# Nanobody design against 50S ribosomal protein L29

The target is 50S ribosomal protein L29 from a Terriglobia bacterium.

Target sequence: MPKRHRHPLTKHLRIIRQSLTAIDRSLGRVVALTNRAVRGASADRGPQKRKLKLSPKRRAELKLQGQYMGYVRRLKPRQKAQVKALRMEKGVRAAIEIARRMAKA

Starting nanobody, numbered sequentially along the chain: QVQLVESGGGLVQPGGSLRLSCAASRSISDFLSVGWYRQAPGKERESVASHFIMDYILYADSVKGRFTISRDNAKNTVYLQMNSLKPEDTAVYYCTTKDVDDKRRSWGQGTQVTVSS

The predicted pose of the binder on its target:
Amino acid sequence: MPKRHRHPLTKHLRIIRQSLTAIDRSLGRVVALTNRAVRGASADRGPQKRKLKLSPKRRAELKLQGQYMGYVRRLKPRQKAQVKALRMEKGVRAAIEIARRMAKA
Amino acid sequence: QVQLVESGGGLVQPGGSLRLSCAASRSISDFLSVGWYRQAPGKERESVASHFIMDYILYADSVKGRFTISRDNAKNTVYLQMNSLKPEDTAVYYCTTKDVDDKRRSWGQGTQVTVSS
């Protein structure tokens, strides 16, 4: 009758654990990228009394990212590909300018 | 794959002008950028002017105010108007394009520009 062995369940649990480990590793990379985007790579421990505000440089970077996403969100797929390629080659300010011109057309 | 053919080079005196043309074998409106590079003897190839989509244009500092890039999409042709030419502008001028999806640039065979007394 039933072998109360954990063979089938143990195999499934091992597979689930492996999948969760892979997901956790991927989430860790996402969290690290998000933290750099929000706090900046150069952000130190901070004086703790700064009211948890981003540095002026970091705020400027986030502002540019917001402008970029605001324009890109409204573009057609081909236009998005063009603007993304421009950003990779010439940076976000050039990409924002191109995206702004696309919105006016 | 695109074929690029430059023309309009030649010998000119300092202070003179030349207009380079580059005919493309397919629509230039499909490229992320079209533009011009140059290579003087003993020097590395350098960007001169780039015409990106939506009329976004960049120039090398050494040519700003003297050179003007333009294009005619109907003729699949890119132009470089070179005014107030200096001996330092002597080089082989290459037409170039960059595709959105292809990291490689395409290049023409080049046209010689010589600025000399």
């Amino acid at each position: 009758m039933p072998k109360r062995h954990r063979h089938p369940l143990t195999k499934h649990l091992r597979i689930i654990r492996q999948s969760l480990t892979a997901i956790d590793r991927s989430l860790g990379r996402v969290v690290a990228l998000t933290n750099r985007a929000v706090r900046g790579a150069s952000a130190d421990r901070g004086p703790q009394k700064r009211k948890l505000k981003l540095s002026p440089k970091r705020r400027a970077e986030l502002k540019l990212q917001g402008q970029y996403m605001g324009y890109v969100r409204r573009l057609k797929p081909r236009q998005k590909a063009q603007v993304k390629a421009l950003r990779m080659e010439k940076g976000v300010r050039a990409a924002i300018e191109i995206a702004r011109r696309m919105a006016k057309a | 794959q695109v074929q690029l053919v430059e023309s309009g080079g030649g010998l000119v005196q300092p202070g003179g002008s030349l207009r380079l043309s580059c005919a493309a074998s397919r629509s230039i409106s499909d490229f992320l950028s079209v533009g011009w590079y140059r290579q003087a003897p003993g020097k590395e190839r350098e960007s001169v002017a780039s015409h990106f989509i939506m009329d976004y244009i960049l120039y090398a500092d050494s040519v700003k105010g003297r050179f003007t890039i333009s294009r005619d999409n109907a003729k699949n042709t890119v132009y470089l108007q070179m005014n107030s030419l200096k001996p330092e502008d002597t080089a082989v001028y290459y037409c170039t394009t960059k595709d959105v999806d292809d990291k490689r640039r395409s290049w023409g065979q080049g046209t010689q520009v010589t600025v000399s007394s």

All structures and binding changes here are computational predictions, and none is measured.

## CDR2 and CDR3 along the helical face

The first variant carries p.Met54Asp in CDR2. The binder's Met54 lies against target Ile98, Arg101 and Met102, and its backbone hydrogen-bonds to Arg101. In the prediction, the change appears severely detrimental to binding. No reliable binding mode emerges, probably because a short, charged side chain cannot cover this largely nonpolar patch.

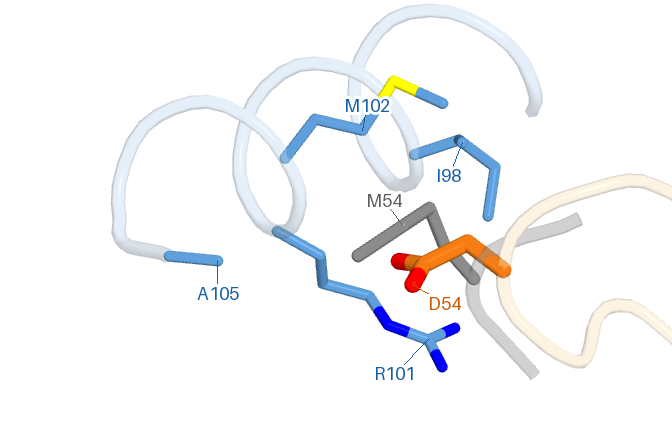
Close-up of p.Met54Asp with target Ile98, Arg101 and Met102, showing the old side chain in gray, the new one in orange and target residues in blue. Here and below, any dashes link polar atoms that lie close in one sampled model; the description keeps to bonds found in a majority of the models.

In CDR3, p.Lys98Arg replaces a lysine that rests against target Glu89. For this variant, the predicted affinity holds steady. Arginine forms a salt bridge with Glu89, but lysine already offers a positive charge there, which may explain the lack of gain. The starting design remains the parent, the best design so far.

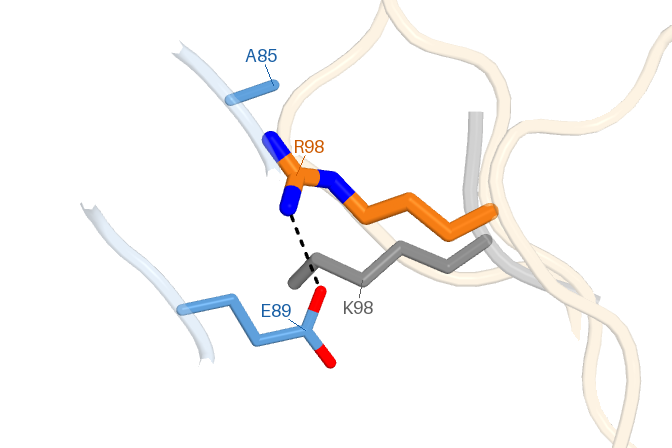
Close-up of p.Lys98Arg with target Ala85 and Glu89.

The change p.Phe52His alters a CDR2 ring that contacts target Leu86 and Lys90. Relative to the parent, it makes an equivalent predicted binder and is not kept. Histidine reaches the same residues, suggesting that a more polar flat ring can do this job.

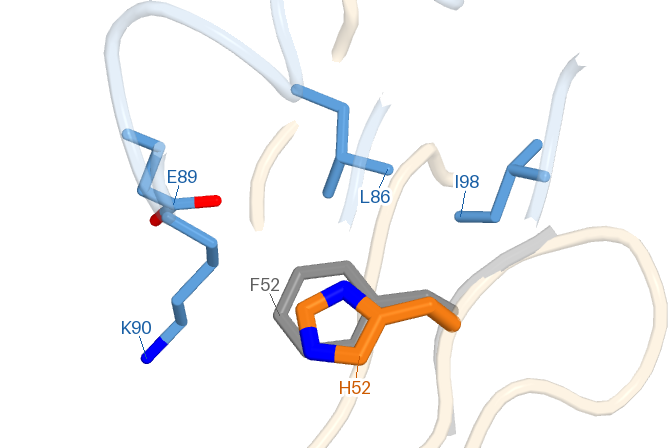
Close-up of p.Phe52His with target Leu86, Glu89, Lys90 and Ile98.

## CDR1 and its neighboring loops

One variant combines p.Leu32Lys, p.Tyr56Asp and p.Lys98Thr. In the parent, Leu32 of CDR1 touches target Ala85 and Leu86, Tyr56 of CDR2 touches target Ala94, Glu97 and Ile98, and Lys98 touches target Glu89. Modeling suggests that the binder loses much of its affinity, and its placement becomes uncertain. Putting charges on nonpolar surfaces, including an aspartate near Glu97, is a plausible cause, though the three effects cannot be separated.

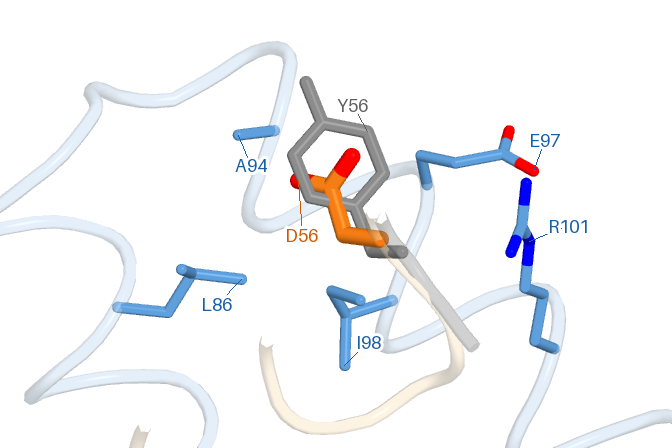
Close-up of p.Tyr56Asp with target Ala94, Glu97 and Ile98, the variant laid onto the parent's pose.

Another joins p.Leu32Asp, p.Ile53Pro and p.Tyr56Ile. Besides the Leu32 and Tyr56 contacts, this involves the binder's Ile53, which sits against target Gln82 and Ile98. The computed verdict is greatly reduced binding. The model finds no dependable pose. Aspartate may suit target Leu86 poorly, and proline may distort CDR2, but neither is tested alone.

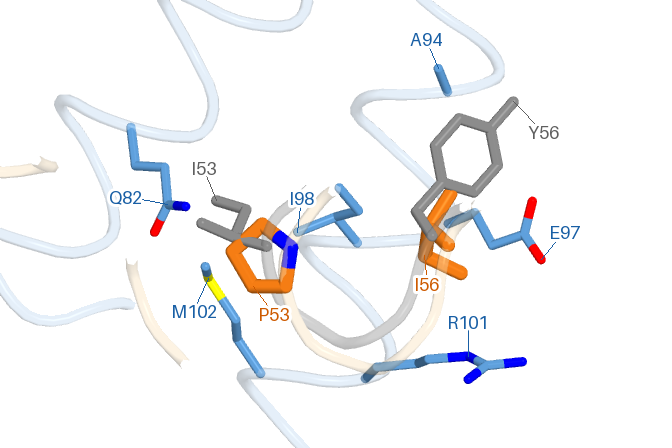
Close-up of p.Tyr56Ile and p.Ile53Pro with target Gln82, Ala94, Glu97 and Ile98.

Next come p.Leu32Phe, p.Phe52Ile and p.Asp55Ala together. The binder's Leu32 and Phe52 both contact target Leu86, while the Asp55 backbone hydrogen-bonds to target Arg101. This variant looks like a long step backward in the model, with no well-defined complex. The side chains facing Leu86 remain hydrophobic, so their shape may matter, although losing the acid near Arg101 could also contribute.

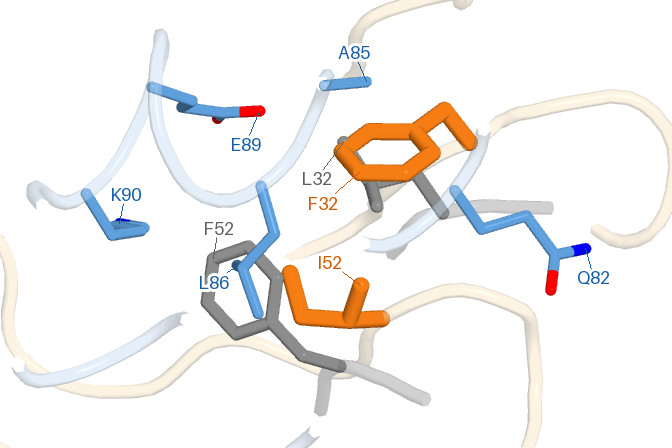
Close-up of p.Leu32Phe and p.Phe52Ile with target Ala85, Leu86, Glu89 and Lys90.

## The surface around target Leu86 and Lys90

The single change p.Tyr56Trp enlarges the ring that lies against target Ala94, Glu97 and Ile98. It appears beneficial to predicted binding, and this variant becomes the parent. Tryptophan keeps Ala94 and Ile98, gives up Glu97 and reaches Leu86 and Lys90. Its broader face probably covers more nonpolar surface, including the hydrocarbon stem of the lysine.

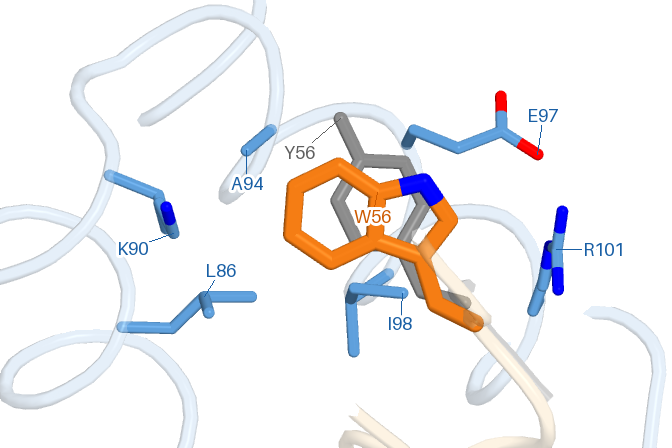
Close-up of p.Tyr56Trp with target Leu86, Lys90, Ala94, Glu97 and Ile98.

Nearby in CDR2, p.Leu58Ile moves the branch point of a side chain touching target Lys90. For this variant, the modeled affinity declines. Isoleucine still meets Lys90, but the binder shifts. Its Phe52 gains contact with target Glu89 and its Lys98 forms a salt bridge there, while Asp55 loses its backbone hydrogen bond to target Arg101. The shift may cost more than the new contacts return.

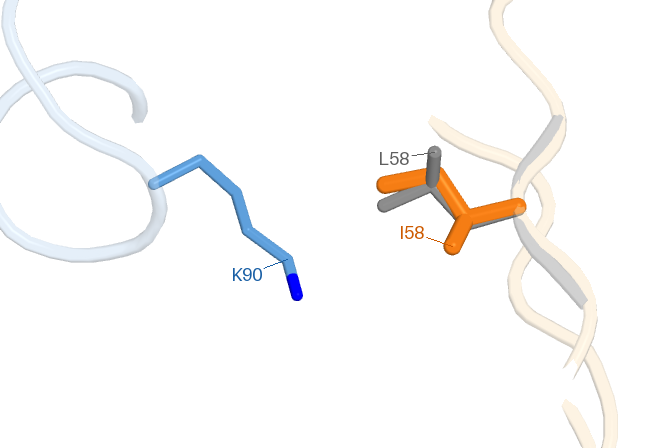
Close-up of p.Leu58Ile with target Lys90, the parent laid onto the new pose.

The next variant carries p.Asp30Ser, p.Leu32Phe and p.Phe52Asp. In this parent, Asp30 of CDR1 forms a salt bridge with target Arg78, and Leu32 and Phe52 flank target Leu86. Relative to the parent, the combination makes a far poorer predicted binder, which the model cannot place with confidence. Removing an ion pair, crowding Leu86 and putting a charge beside it could each contribute.

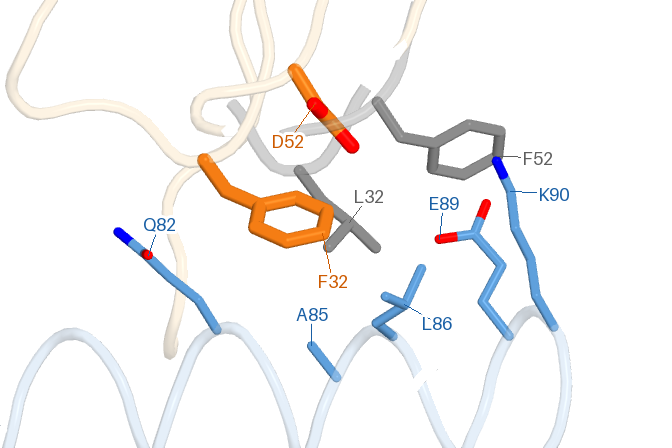
Close-up of p.Leu32Phe and p.Phe52Asp with target Ala85, Leu86, Glu89 and Lys90.

The changes p.Phe52Ile, p.Leu58Phe and p.Arg105Asn come as a set. The binder's Phe52 and Leu58 both touch target Lys90, and Arg105 of CDR3 forms a salt bridge with target Glu89. Modeling suggests a large loss of affinity, and no credible pose remains. Asparagine cannot preserve the ion pair, and the other changes reshape the surface facing Lys90, so the cause may be shared.

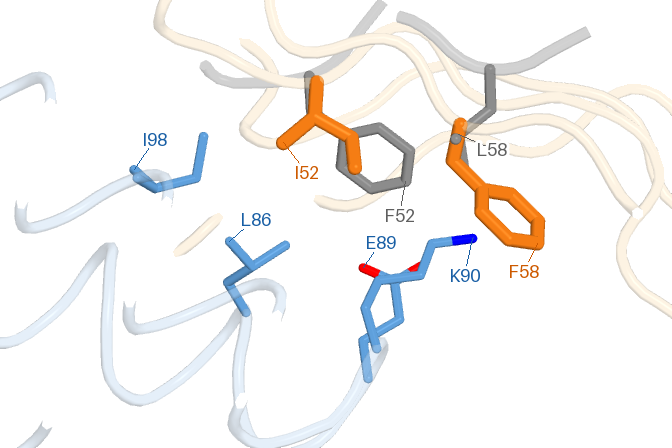
Close-up of p.Phe52Ile and p.Leu58Phe with target Leu86, Glu89, Lys90 and Ile98.

With p.Leu58Met, a longer, flexible side chain replaces the leucine beside target Lys90. The predicted verdict is reduced binding. Methionine keeps that contact, and the binder's Lys98 gains a salt bridge with target Glu89, so the contacts do not explain the decline.

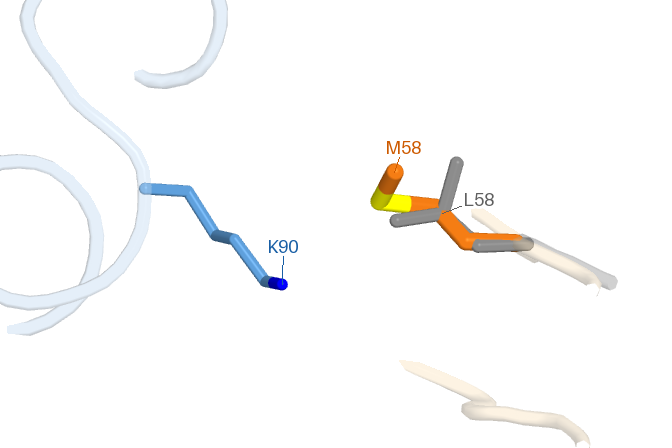
Close-up of p.Leu58Met with target Lys90.

Another variant combines p.Phe52His, p.Asp55Ala and p.Lys98Trp. The parent's Phe52 contacts target Leu86 and Lys90, its Asp55 backbone bonds to target Arg101, and its Lys98 only grazes target Glu89. Computationally, this looks like a major step backward. Trp98 settles against target Ala85 and Glu89, and target Gln82 gains a backbone hydrogen bond from binder Asp30 and contact with Leu32. However, His52 and Ala55 retain only faint contact with their partners. Histidine alone is tolerated in the starting design, so the other changes, or the combination, may be loosening CDR2.

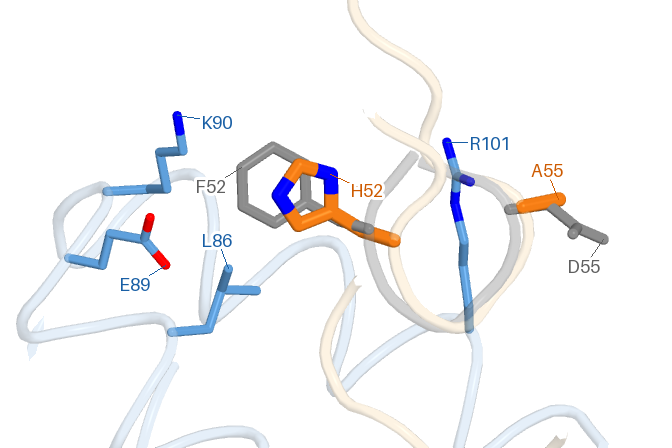
Close-up of p.Phe52His and p.Asp55Ala with target Leu86, Glu89, Lys90 and Arg101.

## Target Ile98 and the CDR3 side

The change p.Ile53Leu swaps isomers at the CDR2 position touching target Gln82 and Ile98. It appears strongly detrimental to predicted binding, leaving no trustworthy pose. Size and hydrophobicity hardly change, so the fit or the loop's shape probably depends on isoleucine's branching close to the backbone.

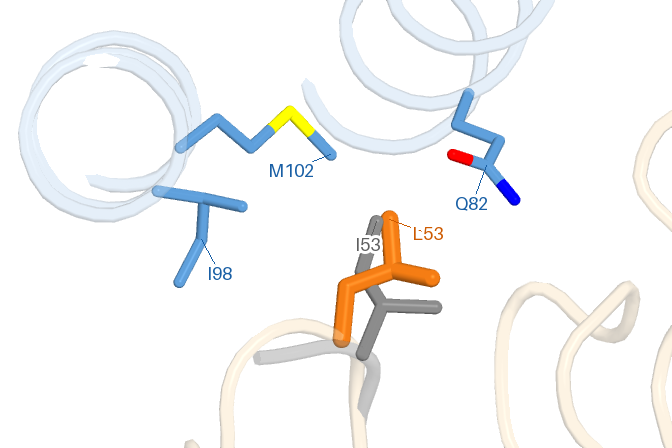
Close-up of p.Ile53Leu with target Gln82, Ile98 and Met102.

In CDR3, p.Asp99Glu lengthens an acidic residue that has no consistent contact with the target. For this variant, the computed affinity improves, and it becomes the parent, carrying Trp56 and Glu99. Glutamate makes no lasting contact either, so the interface offers no explanation. An indirect effect on the loop is possible.

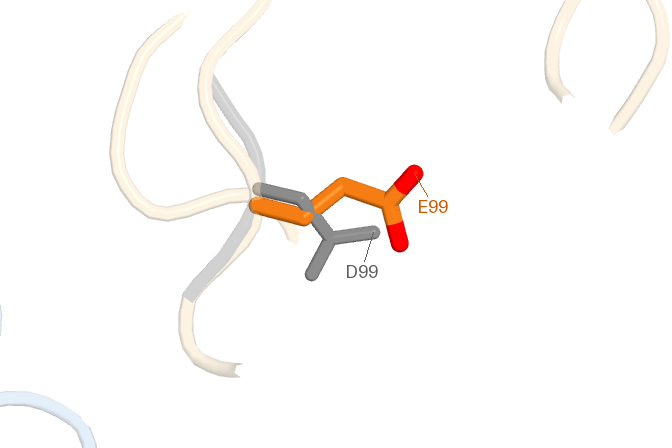
Close-up of p.Asp99Glu, with no target residue close enough to be drawn.

The change p.Trp56Leu replaces the ring spanning target Leu86, Lys90, Ala94 and Ile98. Relative to the parent, it makes a poorer predicted binder. Leucine retains only Ile98, suggesting that in these surroundings the smaller side chain leaves useful surface uncovered.

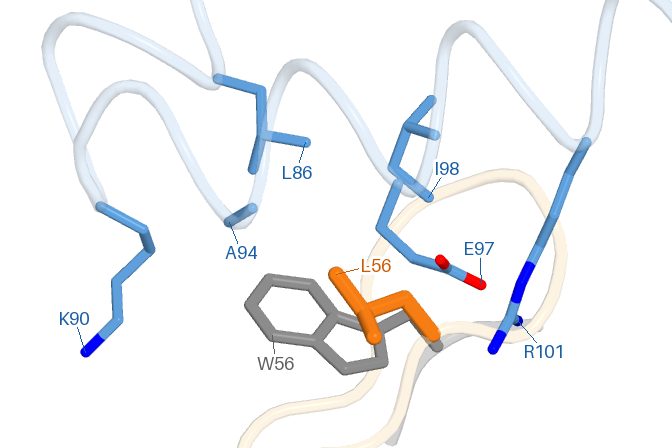
Close-up of p.Trp56Leu with target Leu86, Lys90, Ala94 and Ile98.

The next variant combines p.Trp56Leu with p.Leu58Asp and p.Lys103Met. The parent's Trp56 spans the same patch, its Leu58 only brushes target Lys90, and its Lys103, in CDR3, has no persistent target contact. Modeling suggests that the binder gains affinity, and this variant becomes the parent.

Leu56 now lies against target Leu86 and Lys90, Asp58 forms a salt bridge with Lys90, and Met103 covers target Ala85, Met88 and Glu89. The binder's Phe52 and Lys98 also gain contact with Glu89, and its Ile53 with Leu86. Since p.Trp56Leu alone is unfavorable, the new ion pair, the added nonpolar contact or both probably outweigh its cost or alter its fit. Their separate contributions are unknown.

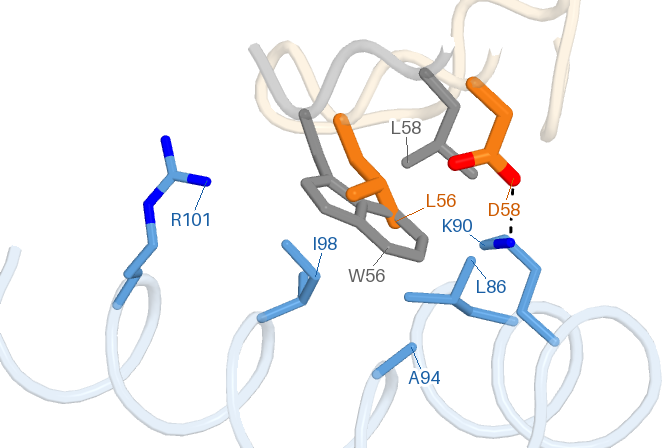
Close-up of p.Trp56Leu and p.Leu58Asp with target Leu86, Lys90, Ala94 and Ile98.

The change p.Met54Ala trims the side chain lying against target Ile98, Arg101 and Met102, at a position whose backbone bonds to Arg101. The modeled verdict is sharply reduced binding. Alanine touches only Ile98, and the hydrogen bond disappears. Together with the aspartate result, this suggests that the patch needs a long nonpolar side chain.

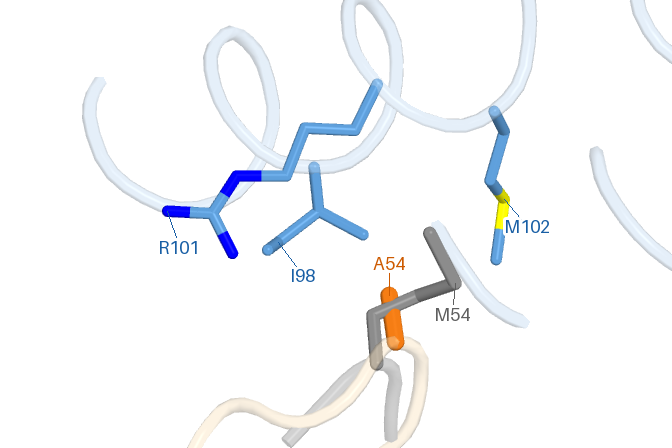
Close-up of p.Met54Ala with target Ile98, Arg101 and Met102.

## The resulting design

The best design keeps Met54 and differs from the start by p.Tyr56Leu, p.Leu58Asp, p.Asp99Glu and p.Lys103Met. It is predicted to bind far better than the starting nanobody, with a confidently modeled interface.

Final sequence: QVQLVESGGGLVQPGGSLRLSCAASRSISDFLSVGWYRQAPGKERESVASHFIMDLIDYADSVKGRFTISRDNAKNTVYLQMNSLKPEDTAVYYCTTKEVDDMRRSWGQGTQVTVSS

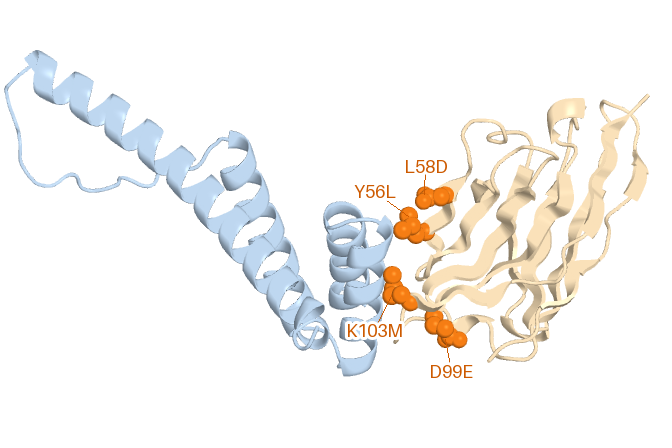
The whole final complex, with the target pale blue, the binder pale orange and side chains that differ from the start as orange spheres.

## What the target wants from a binder

The predictions favor nonpolar coverage of the target's helical surface, with complementary charges alongside. The clearest preferences are in CDR2: a long hydrophobic Met54 against target Ile98, Arg101 and Met102, and a beta-branched Ile53 against target Gln82, Leu86 and Ile98. Binder position 52 suits a flat ring beside target Leu86 and Lys90, with phenylalanine and histidine about equal. Leu32 is worth keeping against target Ala85 and Leu86, although it is only ever changed in combinations. Binder Val100, against target Ala81 and Gln82, is untested.

Binder position 56 depends on its neighbors. Tryptophan is favored when Leu58 and Lys103 are present, while leucine works together with Asp58, which pairs with target Lys90, and Met103, which reaches target Ala85 and Met88. Target Glu89 is met by the positive charges of binder Lys98 and Arg105. Glutamate is favored over aspartate at binder position 99, for reasons the contacts leave open.

The predictions argue against shortening Met54, treating leucine as interchangeable with Ile53, and swapping Leu58 for isoleucine or methionine. They also discourage, less conclusively, charged replacements at binder positions 32 and 52. An extra salt bridge alone does not ensure better predicted binding, and a change that is unfavorable alone can still belong in a favorable combination.